The target is acyl-homoserine-lactone synthase from Pseudomonas cremoricolorata.

Target sequence: MSAAQLHELGLFRHRVFVSRLGWDLPGVRRDTLIEFDEFDTTGTSYVLARDGKHNLIGCTRLLPTTRPYLLGQVFAHLCGDSVPHDPQIWELSRYGAASDLHPGLGIDLFKGSLRFAAHLGARDVIAVTNTSIERYFRREKVQFRRLCAPVAHAHEHLVALDFCANQYSQLEAS

Starting antibody Fv, with its heavy chain (HC) and light chain (LC) each numbered sequentially: VH: EVQLVESGGGLVQPGGSLRLSCAASGFTFSDYWMHWVRQAPGKGLEWVGLIIVTHDLPIYDPKFQDRATISADNSKNTAYLQMNSLRAEDTAVYYCARSDHLSLRYWGQGTLVTVSS VL: DIQMTQSPSSLSASVGDRVTITCRASRDIGKQLNWYQQKPGKAPKVLIYYAGILAEGVPSRFSGSGSGTDYTLTISSLQPEDFATYYCLQGLDLVATFGQGTKVEIK

Backbone model:
């Protein structure tokens, strides 16, 4: 990924994950409007979705569990008795799409992300989410299991999910 | 075994510059973000900025952006903070820290910079 | 930039007291907030990350809560070793911001 693509991704992630929290300050609009965290580093892989004009409209982050990852460090208590550390287990995070103009983009991006993880050698993909998003995946007929019972965190319940990376491997480009 | 050791502090005259070093060991340096935080005597903590080492990308608090430069030398496992046009209010202990668990988990001992005539 | 308002700036308390310290962000920071303890002459030590997750080795009398713009650090029964200055730090975007600190003193 080029430096220009990385900067574009940072701007997109800020729009999706930060600006949805109700602010848009025009002051220092350039480099200070980017979103990354400490897991955006060496060994991080990304899946990007673009429209016909090449605008970035969706993203997913994939991290190998053989390096530090969000669920393993911050949410280790959601993993049960052991925190995954396996080259065939990858973590999915920062999954988001520019919403209303692209129906079905979210689920298509997710399916593509699992296929890409499988291409990278994953058998399992794990993610931390809330039980509302878990219900969404269930409605979309995604196959998954919980790693542990949900845990209360403020006014929501968090859960770590495990997805079989190969469940969409038969799909051709659509 | 993560260790961070700051150096380069000391007495500096107003209008001068400082260049601080943060020598890192016990981890793969390019895999992590390195932060600079300072604390004036008797005052609170103040975040100066960070560097995303693998991308050579510094980020600053806007109040320092015009006169601070954060850099890293991956071959030496060292991060740097350069500040120019120093004033008395820049007198502080300067810390480097490494991100971990979405927090500043590992800190150096700090190095004191005193700006006075 | 996101501004953090920490209160109180200082407090006096006795051993055994329940202590509550608050931080308010100028906008919703999505629980991306840490709490630090600092004793004189020492580097800060992280106590709580992601608003409420206790760091390794931190006693269970410390707890964090909150969401949106309002966050709280609670010490359920103050101990002699807890007399220190406490800071919140937001990390939602790349530019992090500390609260101004709360000094907890012996009454």

All structures and outcomes here are computed predictions that have not been checked by measurement.

Is complex formation with the target favoured or disfavoured by HC Leu102Ser?

Strongly disfavoured, the model predicts, so the starting antibody remains the working design. In CDR-H3, HC Leu102 lies against target Asp37, Glu38, Phe39, Leu70 and Val74, and its backbone hydrogen-bonds to Glu38. With serine, no reliable binding arrangement emerges. A small polar side chain probably cannot fill this partly hydrophobic site.

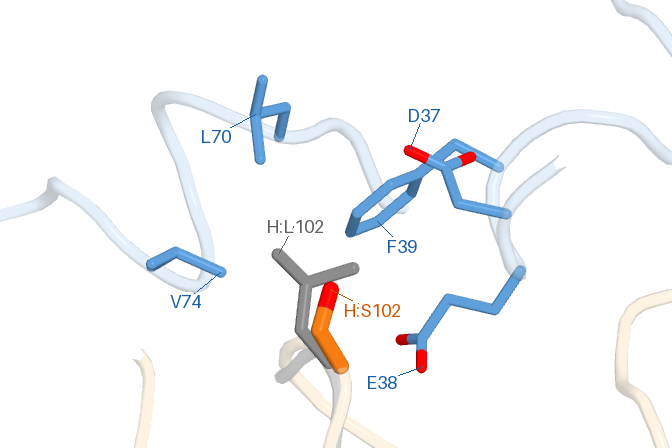
HC Leu102Ser is overlaid on the earlier pose, with the old side chain gray, the new one orange, and target residues including Phe39, Leu70 and Val74 blue. Here and below, any dashes link polar atoms that lie close in one sampled model; some don't hold up in repeat predictions, and the text doesn't count them.

What would you expect if HC Leu57Phe + LC Leu94Trp were applied to the binder?

Expect much weaker binding, so neither replacement is kept. HC position 57, in CDR-H2, makes no lasting target contact with either side chain. In CDR-L3, LC Leu94 rests on target Ile34 and Phe36, which tryptophan only grazes. The larger ring may fit poorly, although this round does not separate the two replacements.

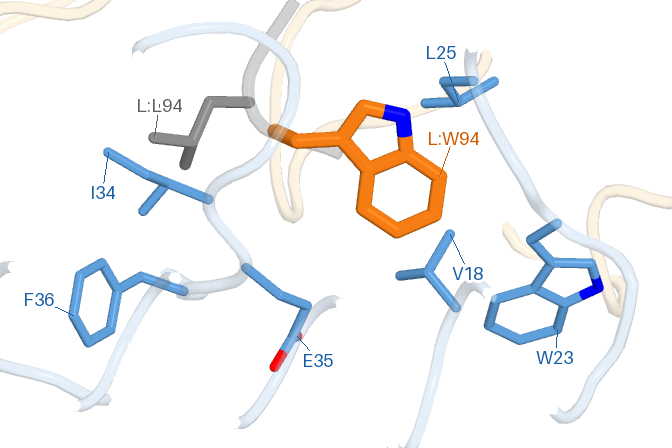
LC Leu94Trp is shown with target residues including Ile34 and Phe36.

If HC Trp33Phe were made, would you call the result a stronger or weaker binder?

Weaker, by prediction, and tryptophan stays. HC Trp33, in CDR-H1, covers target Phe36, Asp37 and Glu38 and hydrogen-bonds to the backbone of Asp40. Phenylalanine, smaller and lacking a ring NH, loses that bond and the Phe36 contact. HC Asp100 also loses its backbone bond to target Glu38. A new bond from LC Tyr49 to the backbone of target Gln73 apparently does not compensate.

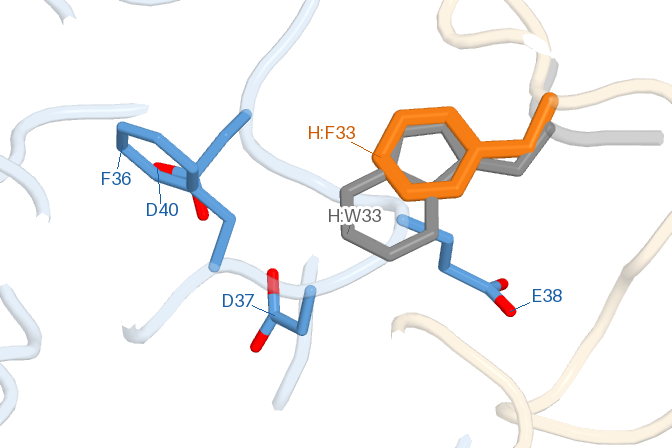
HC Trp33Phe is shown beside target Phe36, Asp37, Glu38 and Asp40.

The HC Leu102Gly variant and the working design bind about equally: true or false?

False; predicted binding is far worse, and leucine is retained. Glycine removes the side chain that meets target Phe39, Leu70 and Val74, and the antibody can no longer be placed with confidence. Together with the serine result, this suggests that the site needs leucine's nonpolar bulk.

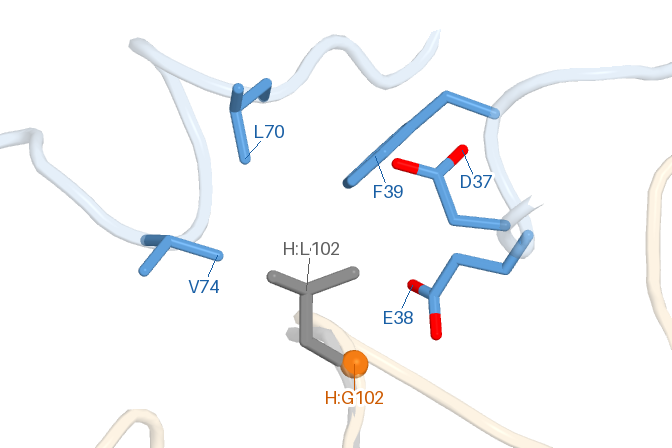
HC Leu102Gly is superimposed on the earlier pose near target Phe39, Leu70 and Val74.

Is HC Trp33Arg worth making?

Probably not; binding is predicted to fall sharply, and the replacement is dropped. Tryptophan's fit along target Phe36, Asp37, Glu38 and Asp40 gives way to an uncertain complex. Arginine might seem suited to those acidic residues, but this round and the phenylalanine result suggest that a broad aromatic ring with a hydrogen-bond donor matters more.

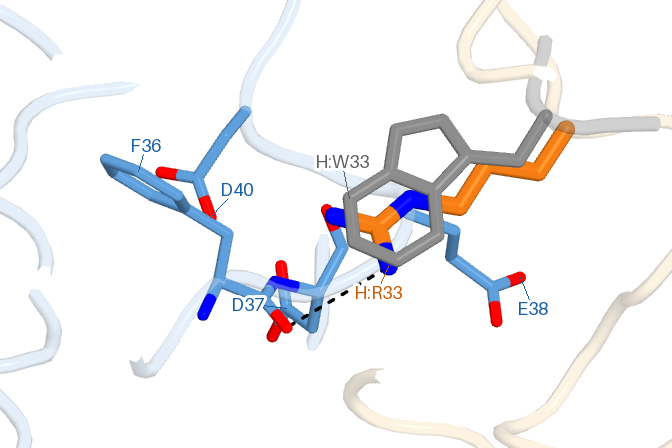
HC Trp33Arg appears with target Phe36, Asp37, Glu38 and Asp40.

Does HC Asp100Leu favour or disfavour complex formation?

It heavily disfavours it in the model, so aspartate stays. HC Asp100, in CDR-H3, hydrogen-bonds to target Gln73 and, through its backbone, to Glu38, despite sitting near that residue's negative charge. Leucine removes the like-charge pairing but yields no dependable pose. The polar interactions here may outweigh any repulsion.

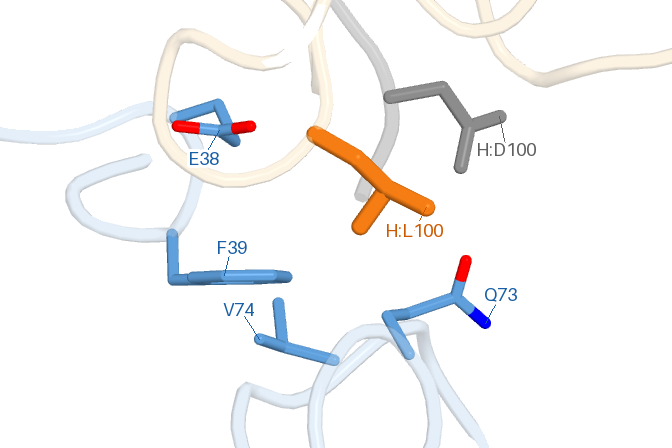
HC Asp100Leu is drawn with target Glu38, Phe39, Gln73 and Val74.

What would you expect from HC Asp31Tyr + HC Leu102His?

Expect far weaker binding, which leaves the working design unchanged. In CDR-H1, HC Asp31 forms a salt bridge with target Arg67, a hydrogen bond to Thr42 and a backbone bond to Thr41. Tyrosine removes the charge, while histidine puts a polar ring where leucine met target Phe39 and Val74. The model finds no convincing complex, and either change could be responsible.

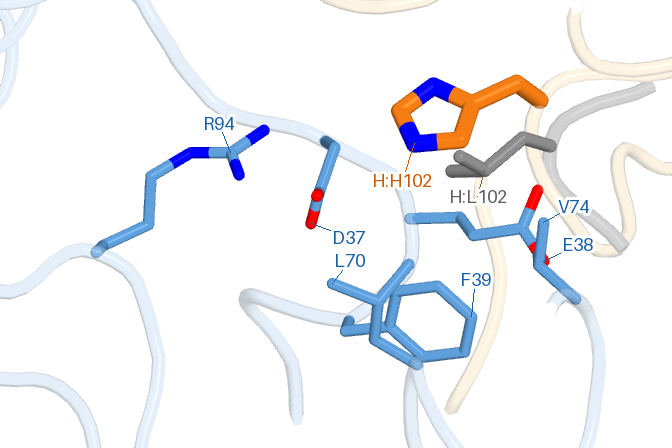
HC Leu102His is laid over the earlier pose among target residues including Glu38, Phe39, Leu70 and Val74.

Would HC Ile52His + LC Asp93Thr make a stronger or weaker binder?

A much weaker one is predicted, and both are discarded. HC Ile52, in CDR-H2, only brushes target Asp40, and LC Asp93, in CDR-L3, only skims target His14, Thr32 and Ile34. The variant has no well-defined placement, a loss these faint contacts do not explain.

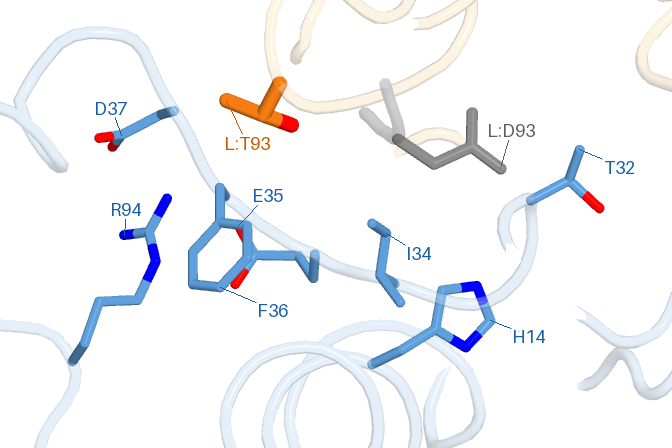
LC Asp93Thr is overlaid on the earlier pose near target His14, Thr32 and Ile34.

HC Ser30Glu leaves binding about where it was: true or false?

False; the variant is predicted to bind better and becomes the working design. In CDR-H1, HC Ser30 makes a backbone hydrogen bond to target Thr42, whereas glutamate makes only glancing contact with Thr41 and Thr42. The contacts do not account for the gain.

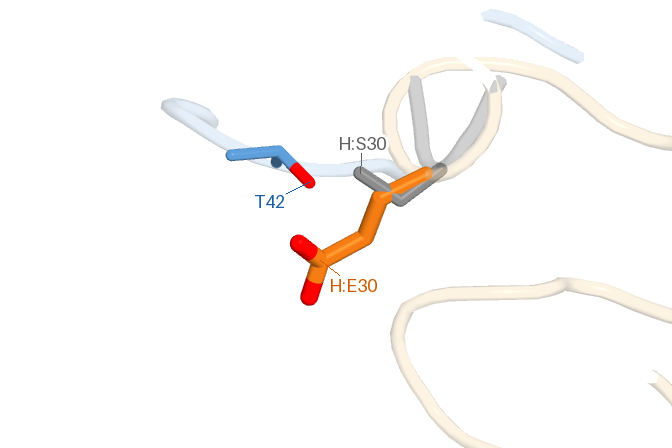
HC Ser30Glu is shown next to target Thr42.

How about HC His55Phe + LC Ile53Leu: are they worth it?

Probably, yes. A gain in binding is predicted, and both are carried forward. In CDR-H2, HC His55 touches only target Leu6, while phenylalanine also reaches Phe36 and Asp40. In CDR-L2, leucine at LC position 53 keeps isoleucine's contact with target Val74 but loses Phe75.

Elsewhere, HC Glu30 gains a backbone bond to target Thr41, HC Ile52 meets target Phe36, and LC Arg27 meets target Trp23. HC Asp100 loses its backbone bond to target Glu38, and HC Leu102 loses contact with target Asp37 and Leu70. A nonpolar ring plausibly suits target Leu6 and Phe36, but this round alone cannot assign the credit.

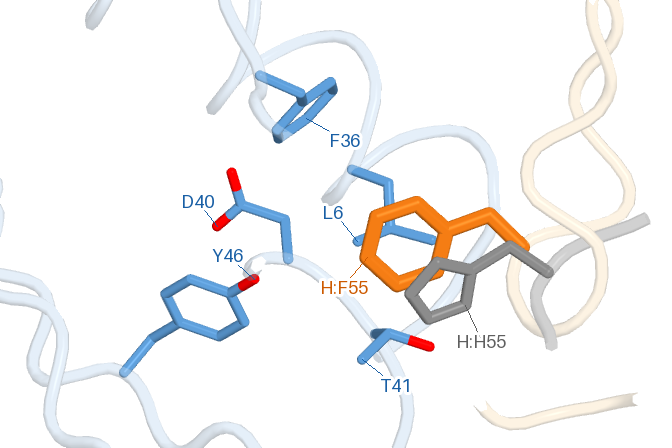
HC His55Phe appears with target Leu6, Phe36, Asp40, Thr41 and Tyr46.

Is complex formation favoured or disfavoured by HC Thr54Ala + HC Ser99Pro?

Favoured, according to the prediction, and both join the working design. HC position 54, in CDR-H2, still sits against target Thr41 and Thr42, and HC position 99, in CDR-H3, against target Glu38. HC Asp100 recovers its backbone bond to that glutamate, while LC Arg27 and LC Leu94 lose target Trp23 and Phe36, respectively. Proline may steady the loop, though alanine could also contribute.

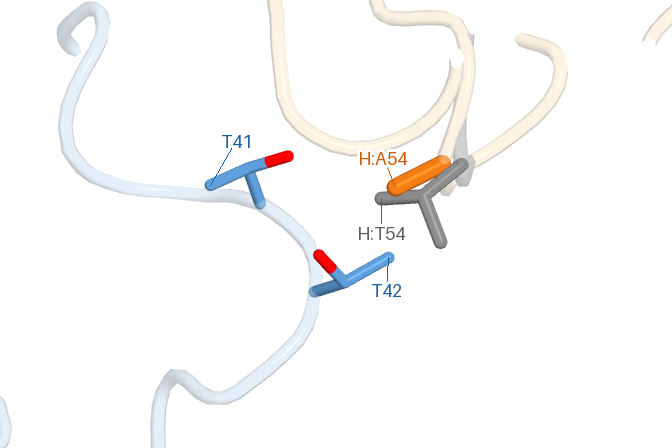
HC Thr54Ala is shown beside target Thr41 and Thr42.

What would you expect if HC Pro99Ser + HC His101Arg were applied?

Expect a large drop in binding, so the pair is set aside. Serine hardly reaches target Glu38, on which proline rested. Further along CDR-H3, arginine preserves histidine's backbone bonds to target Glu38 and Gln73 and its packing against Gln73. Between them, however, HC Asp100 loses its bonds to both target residues. The loop's fit seems disturbed, by one replacement or both.

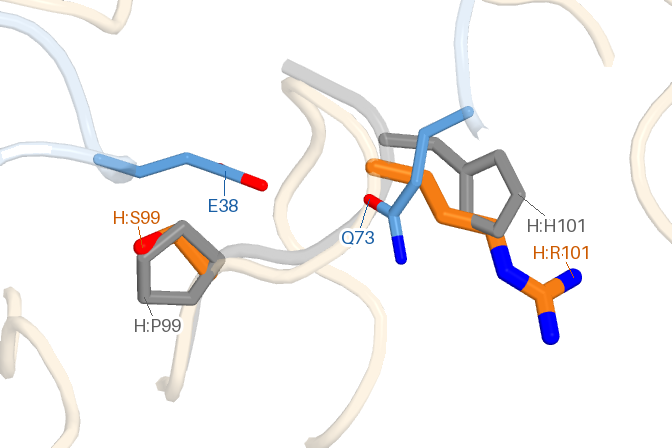
HC Pro99Ser + HC His101Arg are drawn with target Glu38 and Gln73.

If LC Tyr49Trp were made, would the binder be stronger or weaker?

Neither; predicted binding is comparable, and tyrosine stays. This framework residue hydrogen-bonds to the backbone of target Gln73, while tryptophan makes no persistent contact. The bond therefore appears to contribute little.

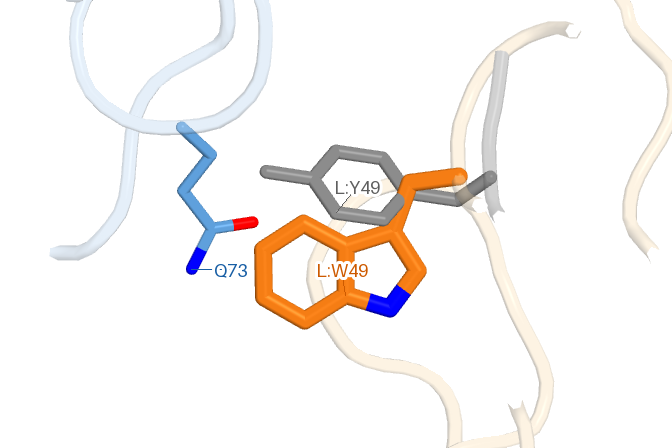
LC Tyr49Trp is shown near target Gln73.

The LC Leu53Ile variant and the working design bind about equally: true or false?

True, as modelled, and leucine remains. Both isomers offer a nonpolar surface to target Val74. Since restoring isoleucine makes little difference, HC His55Phe probably supplied the gain when the two positions changed together.

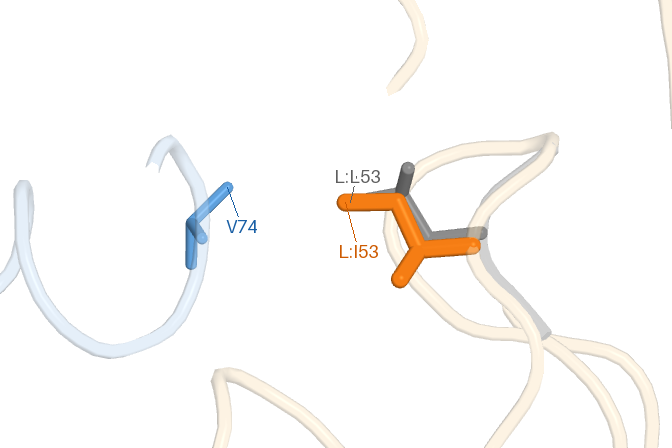
LC Leu53Ile appears beside target Val74.

Would HC Trp33Asn + HC His101Asn be worthwhile?

Probably not; a steep fall in binding is predicted, and neither is kept. The pair removes the rings that lie on target Phe36, Asp37 and Glu38 and on target Gln73, and no trustworthy pose remains. Earlier rounds make the loss of HC Trp33 a likely cause, but the effect of HC His101Asn is not isolated.

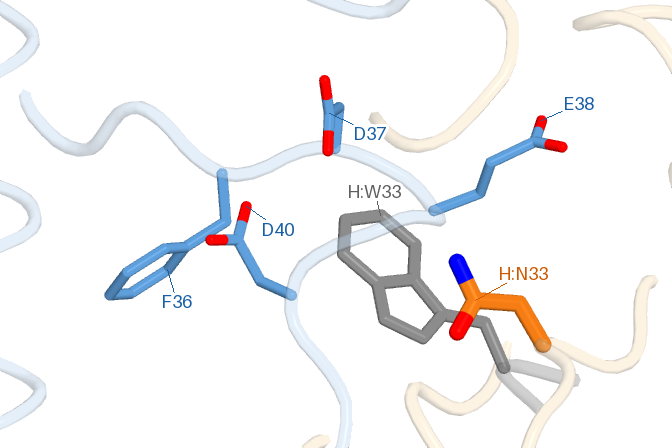
HC Trp33Asn is drawn with target Phe36, Asp37, Glu38 and Asp40.

Is complex formation favoured or disfavoured by HC Pro99Gly?

Disfavoured in the model, so proline stays. Glycine keeps only a trace of proline's contact with target Glu38, although LC Leu94 regains target Phe36. Less packing and a more flexible loop could explain the decline, consistent with both rounds that exchange serine and proline here.

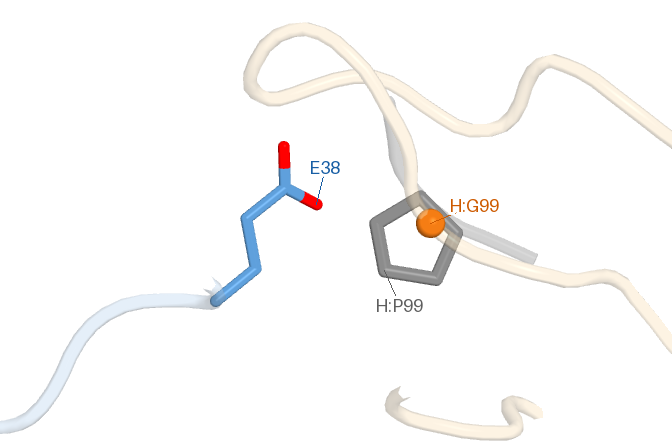
HC Pro99Gly is shown with target Glu38.

What would you expect from HC Phe55Trp?

Expect roughly unchanged binding, with phenylalanine retained. Tryptophan keeps the contacts with target Leu6, Phe36 and Asp40 but loses Thr41, and HC Ile52 loses target Phe36. This patch seems to accept either aromatic ring without rewarding the extra size.

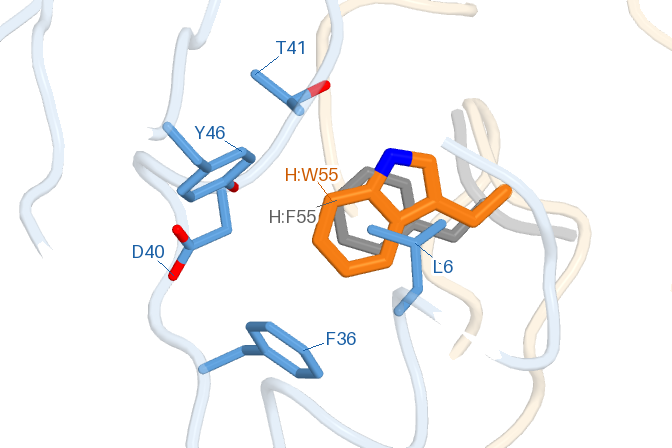
HC Phe55Trp appears with target Leu6, Phe36, Asp40, Thr41 and Tyr46.

Which design comes out best overall?

It carries HC Ser30Glu + HC Thr54Ala + HC His55Phe + HC Ser99Pro + LC Ile53Leu. It is predicted to bind far better than the starting antibody, with a confidently modelled interface.

Final sequence: VH: EVQLVESGGGLVQPGGSLRLSCAASGFTFEDYWMHWVRQAPGKGLEWVGLIIVAFDLPIYDPKFQDRATISADNSKNTAYLQMNSLRAEDTAVYYCARPDHLSLRYWGQGTLVTVSS VL: DIQMTQSPSSLSASVGDRVTITCRASRDIGKQLNWYQQKPGKAPKVLIYYAGLLAEGVPSRFSGSGSGTDYTLTISSLQPEDFATYYCLQGLDLVATFGQGTKVEIK

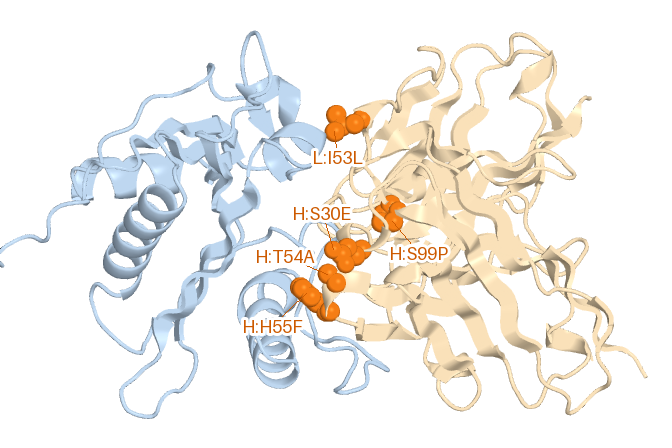
The whole final complex shows the target in pale blue, the binder in pale orange, and the side chains that differ from the start as orange spheres.

What does this target want from a binder?

The predictions favour a heavy chain that grips the target loop from Phe36 to Thr42, along with target Gln73 and Val74. The best-supported needs are tryptophan's large, hydrogen-bonding ring at HC 33, a polar aspartate at HC 100 and leucine's hydrophobic bulk at HC 102. Around these, they favour glutamate at HC 30, proline at HC 99 and probably a hydrophobic aromatic at HC 55. HC Asp31, HC Ala54, HC His101 and LC Leu94 are reasonable to keep, though the evidence comes only from paired replacements. LC 49 and LC 53 tolerate the similar side chains tried.

The predictions argue against shrinking HC Leu102, replacing HC Trp33, making HC 100 hydrophobic or putting glycine at HC 99. Charge alone is a poor guide at this acidic loop: both adding arginine at HC 33 and exchanging aspartate for leucine at HC 100 greatly weaken predicted binding.